# Side-chain swaps in a minibinder against a Caldithrix abyssi HEAT repeat protein

The target was a HEAT repeat domain-containing protein from Caldithrix abyssi.

Target sequence: MLHSKYRRLFVSTLLLLSFFAFGFAGDKANAKWAKFSEQLVKAVKSPNTGVRASAIQHMIRYYDSLDVYAARYDLMDLFLKSDNPGMRRLSLVAMHKINSRFDMGYLQLHYPYEKDNSIKSQIAAVLHDTGRYVPRH

Starting binder: MMDEEDLEELLEWGLKVAGNNEKLKKIVEKIMEILKKAESDKTKLKIIEAMIDFLKAVADGKGNPEEAIKKVKKKVKSILEKAK

Backbone model:
Amino acid sequence: MLHSKYRRLFVSTLLLLSFFAFGFAGDKANAKWAKFSEQLVKAVKSPNTGVRASAIQHMIRYYDSLDVYAARYDLMDLFLKSDNPGMRRLSLVAMHKINSRFDMGYLQLHYPYEKDNSIKSQIAAVLHDTGRYVPRH
Amino acid sequence: MMDEEDLEELLEWGLKVAGNNEKLKKIVEKIMEILKKAESDKTKLKIIEAMIDFLKAVADGKGNPEEAIKKVKKKVKSILEKAK
Repeated sequence: MLHSKYRRLFVSTLLLLSFFAFGFAGDKANAKWAKFSEQLVKAVKSPNTGVRASAIQHMIRYYDSLDVYAARYDLMDLFLKSDNPGMRRLSLVAMHKINSRFDMGYLQLHYPYEKDNSIKSQIAAVLHDTGRYVPRH
Repeated sequence: MMDEEDLEELLEWGLKVAGNNEKLKKIVEKIMEILKKAESDKTKLKIIEAMIDFLKAVADGKGNPEEAIKKVKKKVKSILEKAK
């Protein structure tokens, strides 16, 4: 039964300990994040749409701790082939986070042919944010 | 526009998937040459999609690599014929 003051201090200390533990126990912490990354990269290939969406959401949320660069082609595939606009937008967010040269170049080529106005606007914003020319059309 | 540097990652992945298989290496390099010479963005998009499908099929270990080579050759040939 802690005062709110001690709860805030406890949370702050926990965050600092997580930071130092992550840095000092780098091999173990890196191994856990690497395993999680491998699991997420596999999960985006799942035939289950919910599993794919969850994997992409975790890639976005924990991106700074993950190495999911290998997913860039599967994310492009989901963006291109999915008939669910939510999945397409979610894939695009992850592609933006990864910021691979391939995905950004692909989005440049694709942009004039994108028929969903909301997604087309999102592509333009991603290209602008990553320093790429937005094609006219 | 997608340039040669953007395509270098795709080539690197293709060569990694091909490994020591010389037939796969030759197909990867040939498709990349065709892609670099494609004049229309629409043709480039279609060839990239065919290449990604090919590399995923080989990497997943599904089926015979020779069958994957046959399929991607047929697909790229069809894409180029329609571009004329």

All structures and binding outcomes here are computer predictions, and none was measured.

## Lys44Ser

Binder Lys44, in helix 3, only grazed target Leu109. Per the model, binding fell sharply after the swap to serine. The mutant could not be placed reliably on the target, and so faint a contact did not explain the loss.

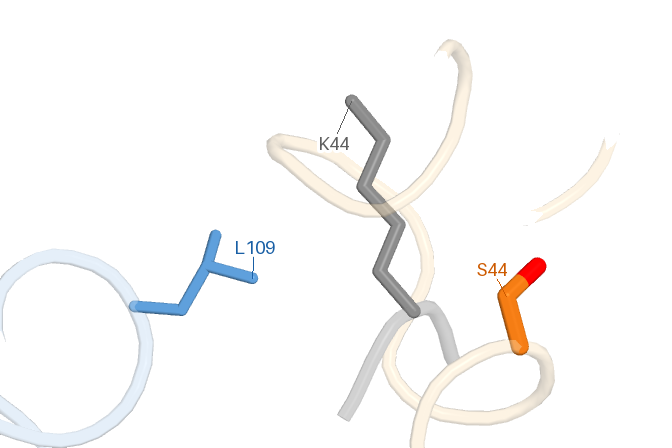
Lys44Ser overlaid on the earlier pose near target Leu109, with the old side chain gray, the new one orange and target residues blue. These views use one predicted model apiece and draw its polar contacts as dashes; only those that persist from model to model count as bonds in the text.

## Met1Ser, Lys56Arg and Glu67Asp

Binder Met1 brushed target Gln108, Lys56 in helix 3 formed salt bridges with target Asp74 and Asp77, and Glu67 in helix 4 had no lasting contact. The mutant was expected to bind on par with the current lead, still the starting design, and was not kept. Ser1 made a backbone hydrogen bond to target Tyr133, Arg56 retained the bridges, and Asp67 stayed clear. Conserving both charges probably limited the effect.

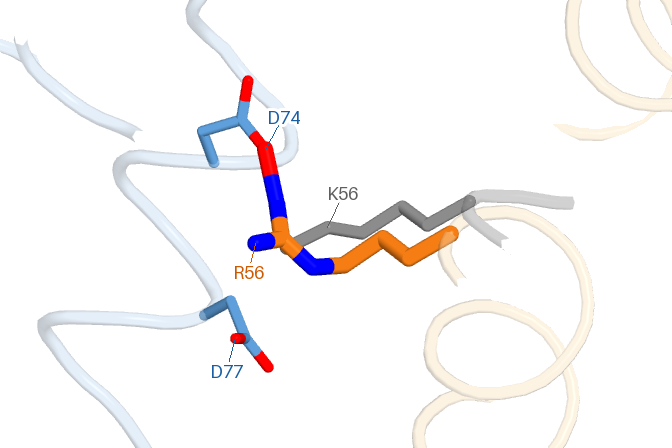
Lys56Arg with target Asp74 and Asp77.

## Met2Phe

Binder Met2, in the N-terminal loop, lay against target Phe102, Gly105, Tyr106 and Leu109. The binder bearing Phe2 was predicted to engage the target less tightly. The ring touched the same residues, while binder Ile48 and Glu49 gained contacts with target Tyr106. Flexible methionine may have fitted this patch better than a rigid ring.

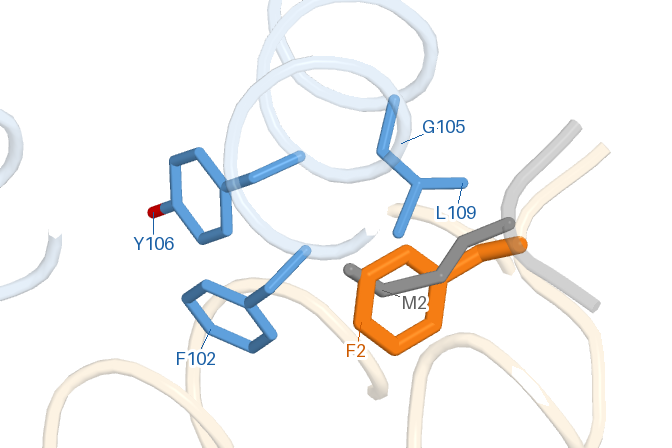
Met2Phe with target Phe102, Gly105, Tyr106 and Leu109.

## Glu49Tyr

Binder Glu49, in helix 3, rested on target Leu80. Weaker binding was computed for the tyrosine mutant. Tyr49 reached target Lys81 as well as Leu80, and binder Leu45 and Ile48 gained contacts with target Tyr106, but binder Ile52 lost target Met76. The ring may have nudged the helix out of its seat.

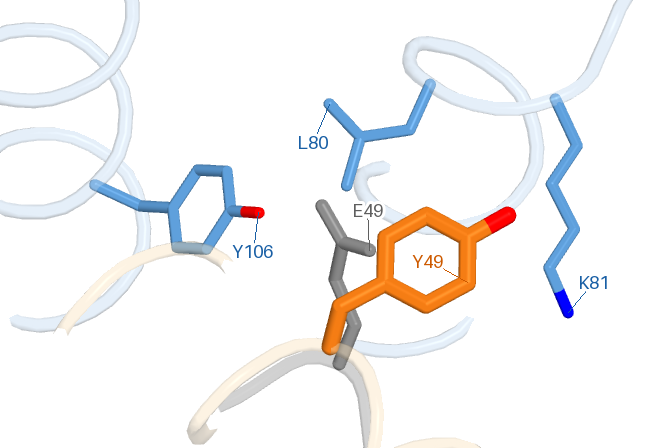
Glu49Tyr with target Leu80, Lys81 and Tyr106.

## Asp41Glu

Binder Asp41, early in helix 3, touched target Leu109. Lengthening it to glutamate moved modelled binding downward. Glu41 kept both the charge and the contact, leaving no evident reason for the decline.

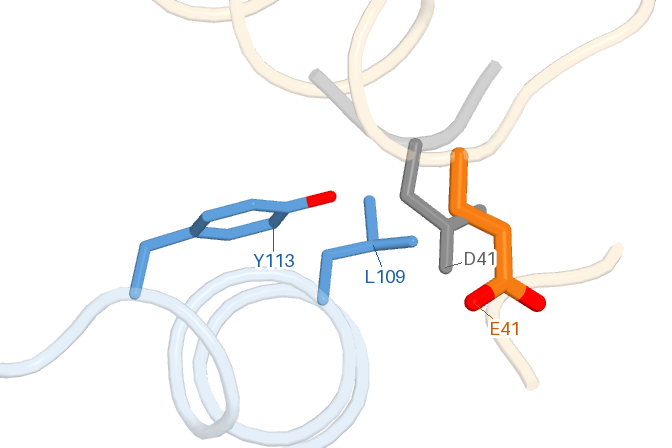
Asp41Glu with target Leu109 and Tyr113.

## Glu5Asp, Glu9Arg and Lys56Glu

In binder helix 1, Glu5 paired with target Arg101, while Glu9 bridged to target Arg72 and hydrogen-bonded with Tyr69 and Tyr73. Binder Lys56 paired with target Asp74 and Asp77. The mutant was expected to bind far more weakly than the current lead. No trustworthy complex emerged. The reversals at 9 and 56 would each turn attraction into repulsion, a likely cause, though neither was tested alone.

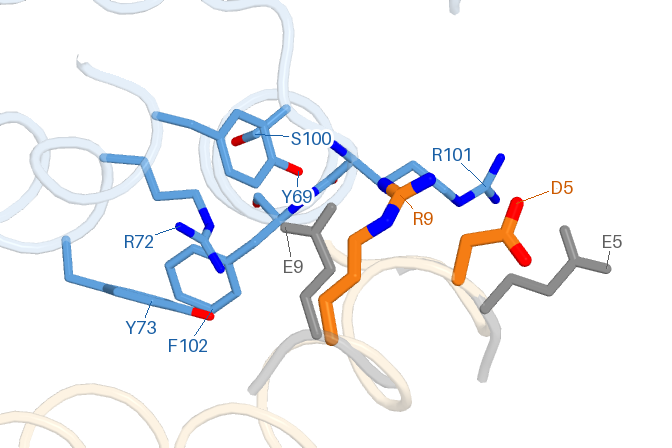
Glu9Arg and Glu5Asp overlaid on the earlier pose near target Tyr69, Arg72, Tyr73, Arg101 and Phe102.

## Leu45Asn

Binder Leu45, in helix 3, nestled among target Tyr106, Leu109, His110 and Tyr113. With asparagine there, the binder was predicted to hold the target far less tightly. Asn45 formed hydrogen bonds with target Tyr106 and Leu109 but no longer reached His110 or Tyr113. Binder Glu49 and Ile52 also lost target Leu80 and Met76, respectively. The polar bonds apparently could not replace leucine's close hydrophobic fit.

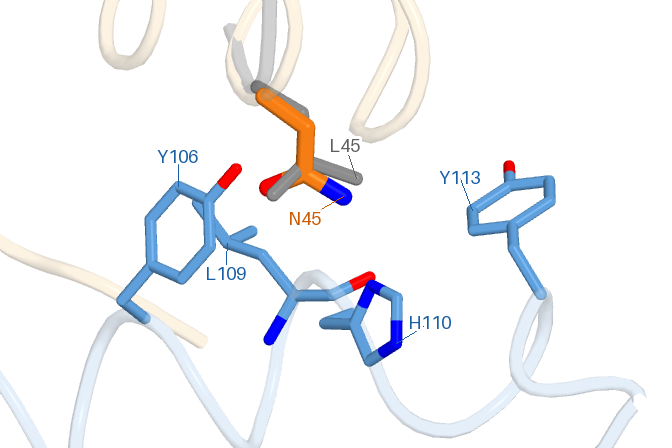
Leu45Asn with target Tyr106, Leu109, His110 and Tyr113.

## Ile48Tyr

Binder Ile48, in helix 3, leaned on target Phe102. The calculation gave much weaker binding for tyrosine. It yielded no dependable binding geometry, perhaps because the large, polar-tipped ring lacked room in this hydrophobic spot.

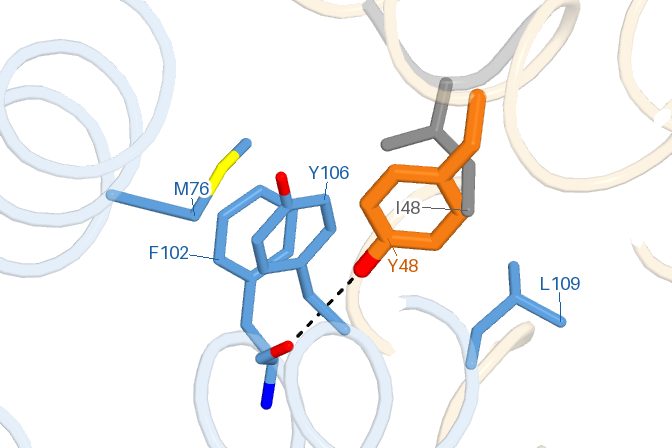
Ile48Tyr overlaid on the earlier pose near target Met76, Phe102, Tyr106 and Leu109.

## Ile52Val

Binder Ile52, in helix 3, sat against target Tyr73, Met76 and Phe102. Per the model, binding rose sharply with valine, and this mutant became the current lead. Val52 kept target Tyr73 and Met76 but not Phe102. Elsewhere, binder Glu9 settled against target Arg72, and binder Asp60 gained a salt bridge with target Lys45. Removing one carbon plausibly let the helices seat better.

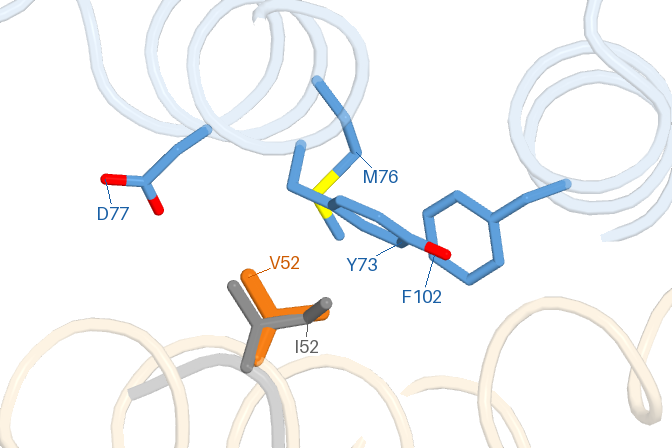
Ile52Val with target Tyr73, Met76, Asp77 and Phe102.

## Lys42Glu

Binder Lys42, in helix 3, lay along target Tyr113. The glutamate mutant was expected to bind about as well as the current lead, which stayed in place. Glu42 held the same contact, suggesting that it relied on the side chain's carbon stem more than its charge.

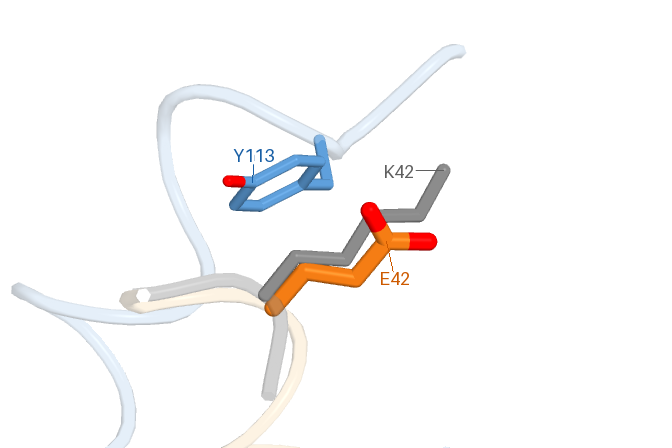
Lys42Glu with target Tyr113.

## Glu5Asp

Binder Glu5 lay against target Arg101 and formed a salt bridge with it. Carrying aspartate instead, the binder was predicted to engage the target about as tightly as the current lead, and the swap was dropped. Asp5 still touched Arg101 but lost the bridge. Binder Asp3 and Asp6 also paired with that arginine, which may have made this bridge dispensable.

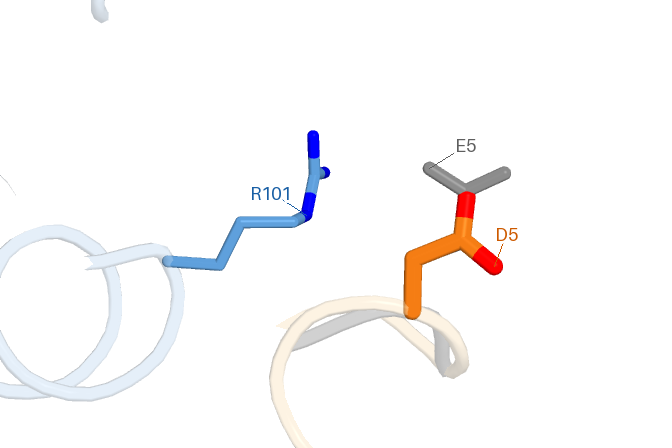
Glu5Asp with target Arg101.

## Glu9Gln, Asp41Lys and Leu45Tyr

Binder Glu9 bridged to target Arg72 and hydrogen-bonded with Tyr69, Tyr73 and the Phe102 backbone. Binder Asp41 touched target Leu109, and Leu45 filled the patch spanning target Tyr106 to Tyr113. Far weaker binding was computed for the mutant.

Gln9 contacted target Arg101 and Phe102 but lost Arg72 and both tyrosines. Lys41 only skimmed target Leu109 and Tyr113, and Tyr45 hydrogen-bonded to target His110 while losing Tyr113. Binder Glu49 came off target Leu80, and Val52 off Tyr73 and Met76. Lost charge at 9 and added bulk at 45 were both plausible causes, but could not be separated.

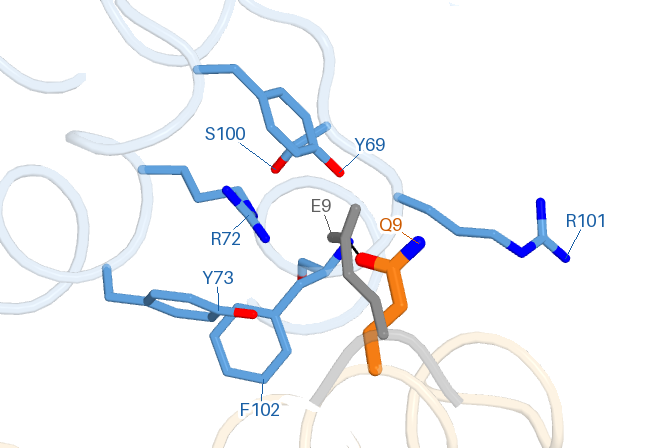
Glu9Gln with target Tyr69, Arg72, Tyr73, Arg101 and Phe102.

## Met1Tyr, Glu5Asp and Asp41Tyr

Binder Met1 now rested on target Tyr133, Glu5 paired with target Arg101, and Asp41 touched target Leu109. Modelled binding moved neither up nor down appreciably, and the current lead stood. Tyr1 spread across target Gln108, Leu109, Tyr133 and Pro135, and Tyr41 kept Leu109. Asp5 again lost its bridge, and binder Glu9 lay less closely against target Arg72. The added contacts either mattered little or were offset.

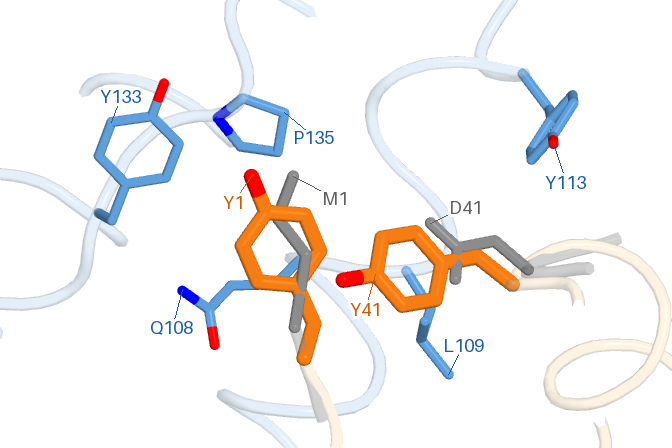
Met1Tyr and Asp41Tyr with target Gln108, Leu109, Tyr113, Tyr133 and Pro135.

## Leu45Phe

Binder Leu45 still contacted target Tyr106, Leu109, His110 and Tyr113. The phenylalanine mutant was expected to bind much more weakly than the current lead. Phe45 kept Tyr106 and His110 and reached target Leu80, but abandoned Leu109 and Tyr113. Binder Glu9 also lost its hold on target Phe102. With asparagine costly too, the site appeared to need leucine's shape as well as its hydrophobicity.

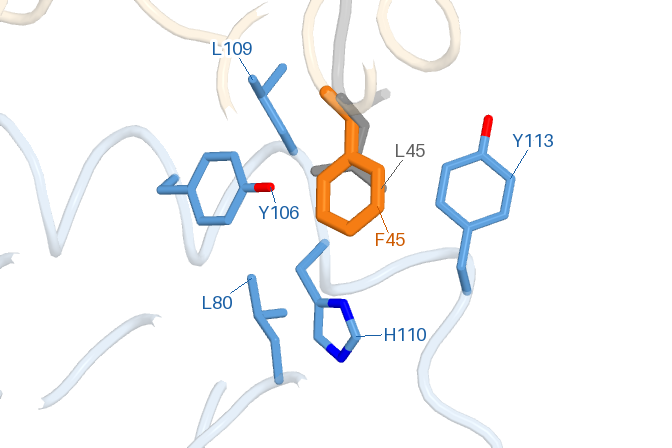
Leu45Phe with target Leu80, Tyr106, Leu109, His110 and Tyr113.

## Met1Arg, Asp6Ser and Leu45Ile

Binder Met1 touched target Tyr133, Asp6 in helix 1 bridged to target Arg101 and Arg132, and Leu45 occupied its usual patch. The binder bearing these swaps was predicted to engage the target less tightly. Arg1 merely brushed target Gln108, and Ser6 traded its bridges for a hydrogen bond to the Arg101 backbone. Ile45 kept target Leu109 and Tyr113 but lost Tyr106 and His110. Lost charge pairing and altered branching could both have contributed.

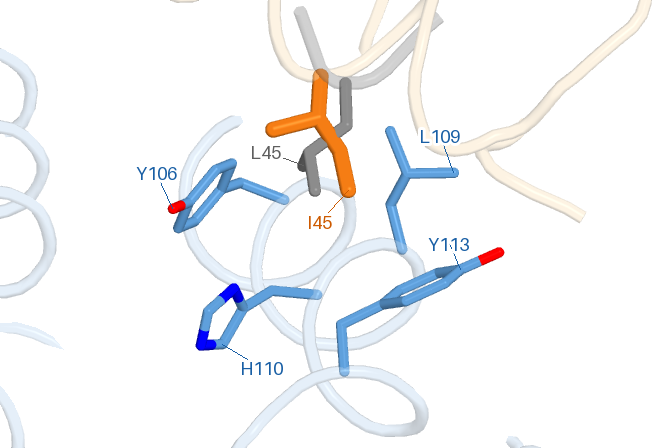
Leu45Ile with target Tyr106, Leu109, His110 and Tyr113.

## Trp13Tyr, Lys56Arg and Ala59Arg

Binder Trp13, in helix 1, lay against target Tyr73. In helix 3, Lys56 paired with target Asp74 and Asp77, while Ala59 had no persistent partner. Tighter binding was computed for this mutant, which became the current lead.

Tyr13 stayed on target Tyr73, and binder Leu10 now lay against it too. Arg56 kept its bridges and fitted snugly against the aspartates. Arg59 added a bridge to target Asp74, despite nearing the like-charged target Lys45. Binder Glu9 exchanged its hydrogen bond with target Tyr73 for one to the Arg101 backbone. Fuller pairing with the acidic patch may have helped, but no swap was isolated, and Lys56Arg had earlier appeared in a mutant with no net predicted gain.

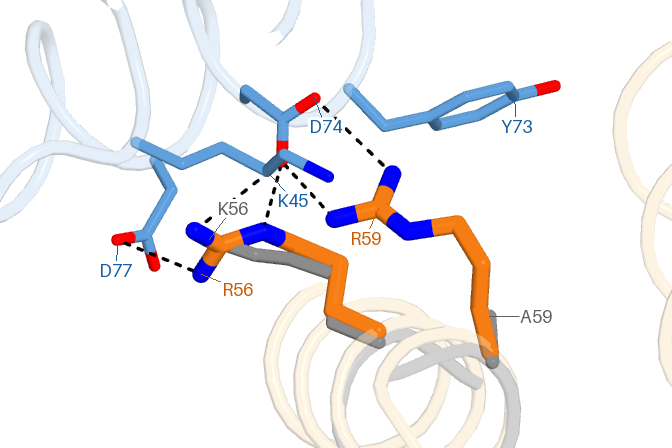
Lys56Arg and Ala59Arg with target Lys45, Tyr73, Asp74 and Asp77.

## Asp60Ile

Binder Asp60, late in helix 3, formed a salt bridge with target Lys45. Per the model, binding dropped steeply with isoleucine. Ile60 found no stable partner, binder Glu9 slipped off target Phe102, and Val52 left target Tyr73. The acid had probably anchored this end of the helix, and may have offset the repulsion between binder Arg59 and target Lys45.

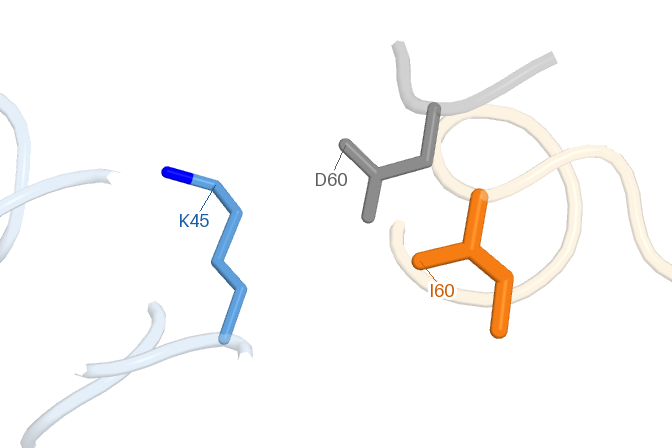
Asp60Ile with target Lys45.

## The resulting design

The best design carried Ile52Val, Trp13Tyr, Lys56Arg and Ala59Arg. It was predicted to bind far better than the start, with a confidently modelled interface.

Final binder: MMDEEDLEELLEYGLKVAGNNEKLKKIVEKIMEILKKAESDKTKLKIIEAMVDFLRAVRDGKGNPEEAIKKVKKKVKSILEKAK

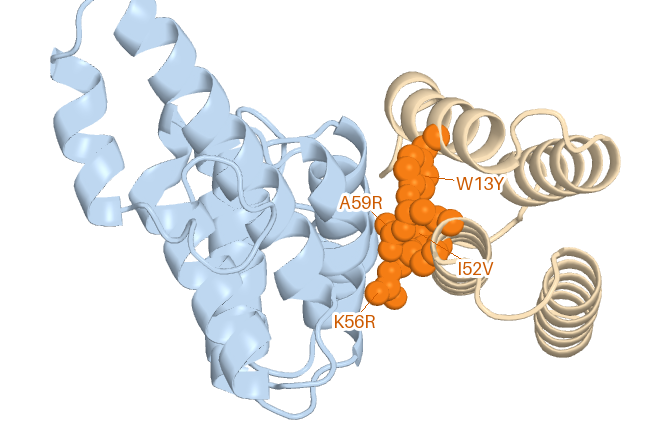
The whole final complex, with the target pale blue, the binder pale orange and side chains that differ from the start as orange spheres.

## What the predictions favored

The predictions favored modestly sized aliphatic residues along binder helix 3: Leu45 among target Tyr106, Leu109, His110 and Tyr113, Ile48 on target Phe102, and Val52 against target Tyr73, Met76 and, in the final complex, Phe102. Binder Met2 covered the neighboring surface, while Leu10 and Tyr13 met target Tyr73.

Around this core, they favored complementary charges. Binder acids at 3, 6 and 9 faced target Arg101, Arg132 and Arg72, arginines at 56 and 59 faced the target's Asp74 and Asp77 patch, and binder Asp60 paired with target Lys45. Of these, only Asp60 was tested alone. Positions 5 and 42 tolerated the swaps tried, as did position 1 in some combinations.

The predictions argued against aromatic rings at binder positions 2, 45, 48 and 49, any tested replacement of Leu45, loss of the acid at 60, and probably charge reversal at 9 or 56. They also preferred Lys44 to serine and Asp41 to glutamate, for reasons the contacts did not reveal.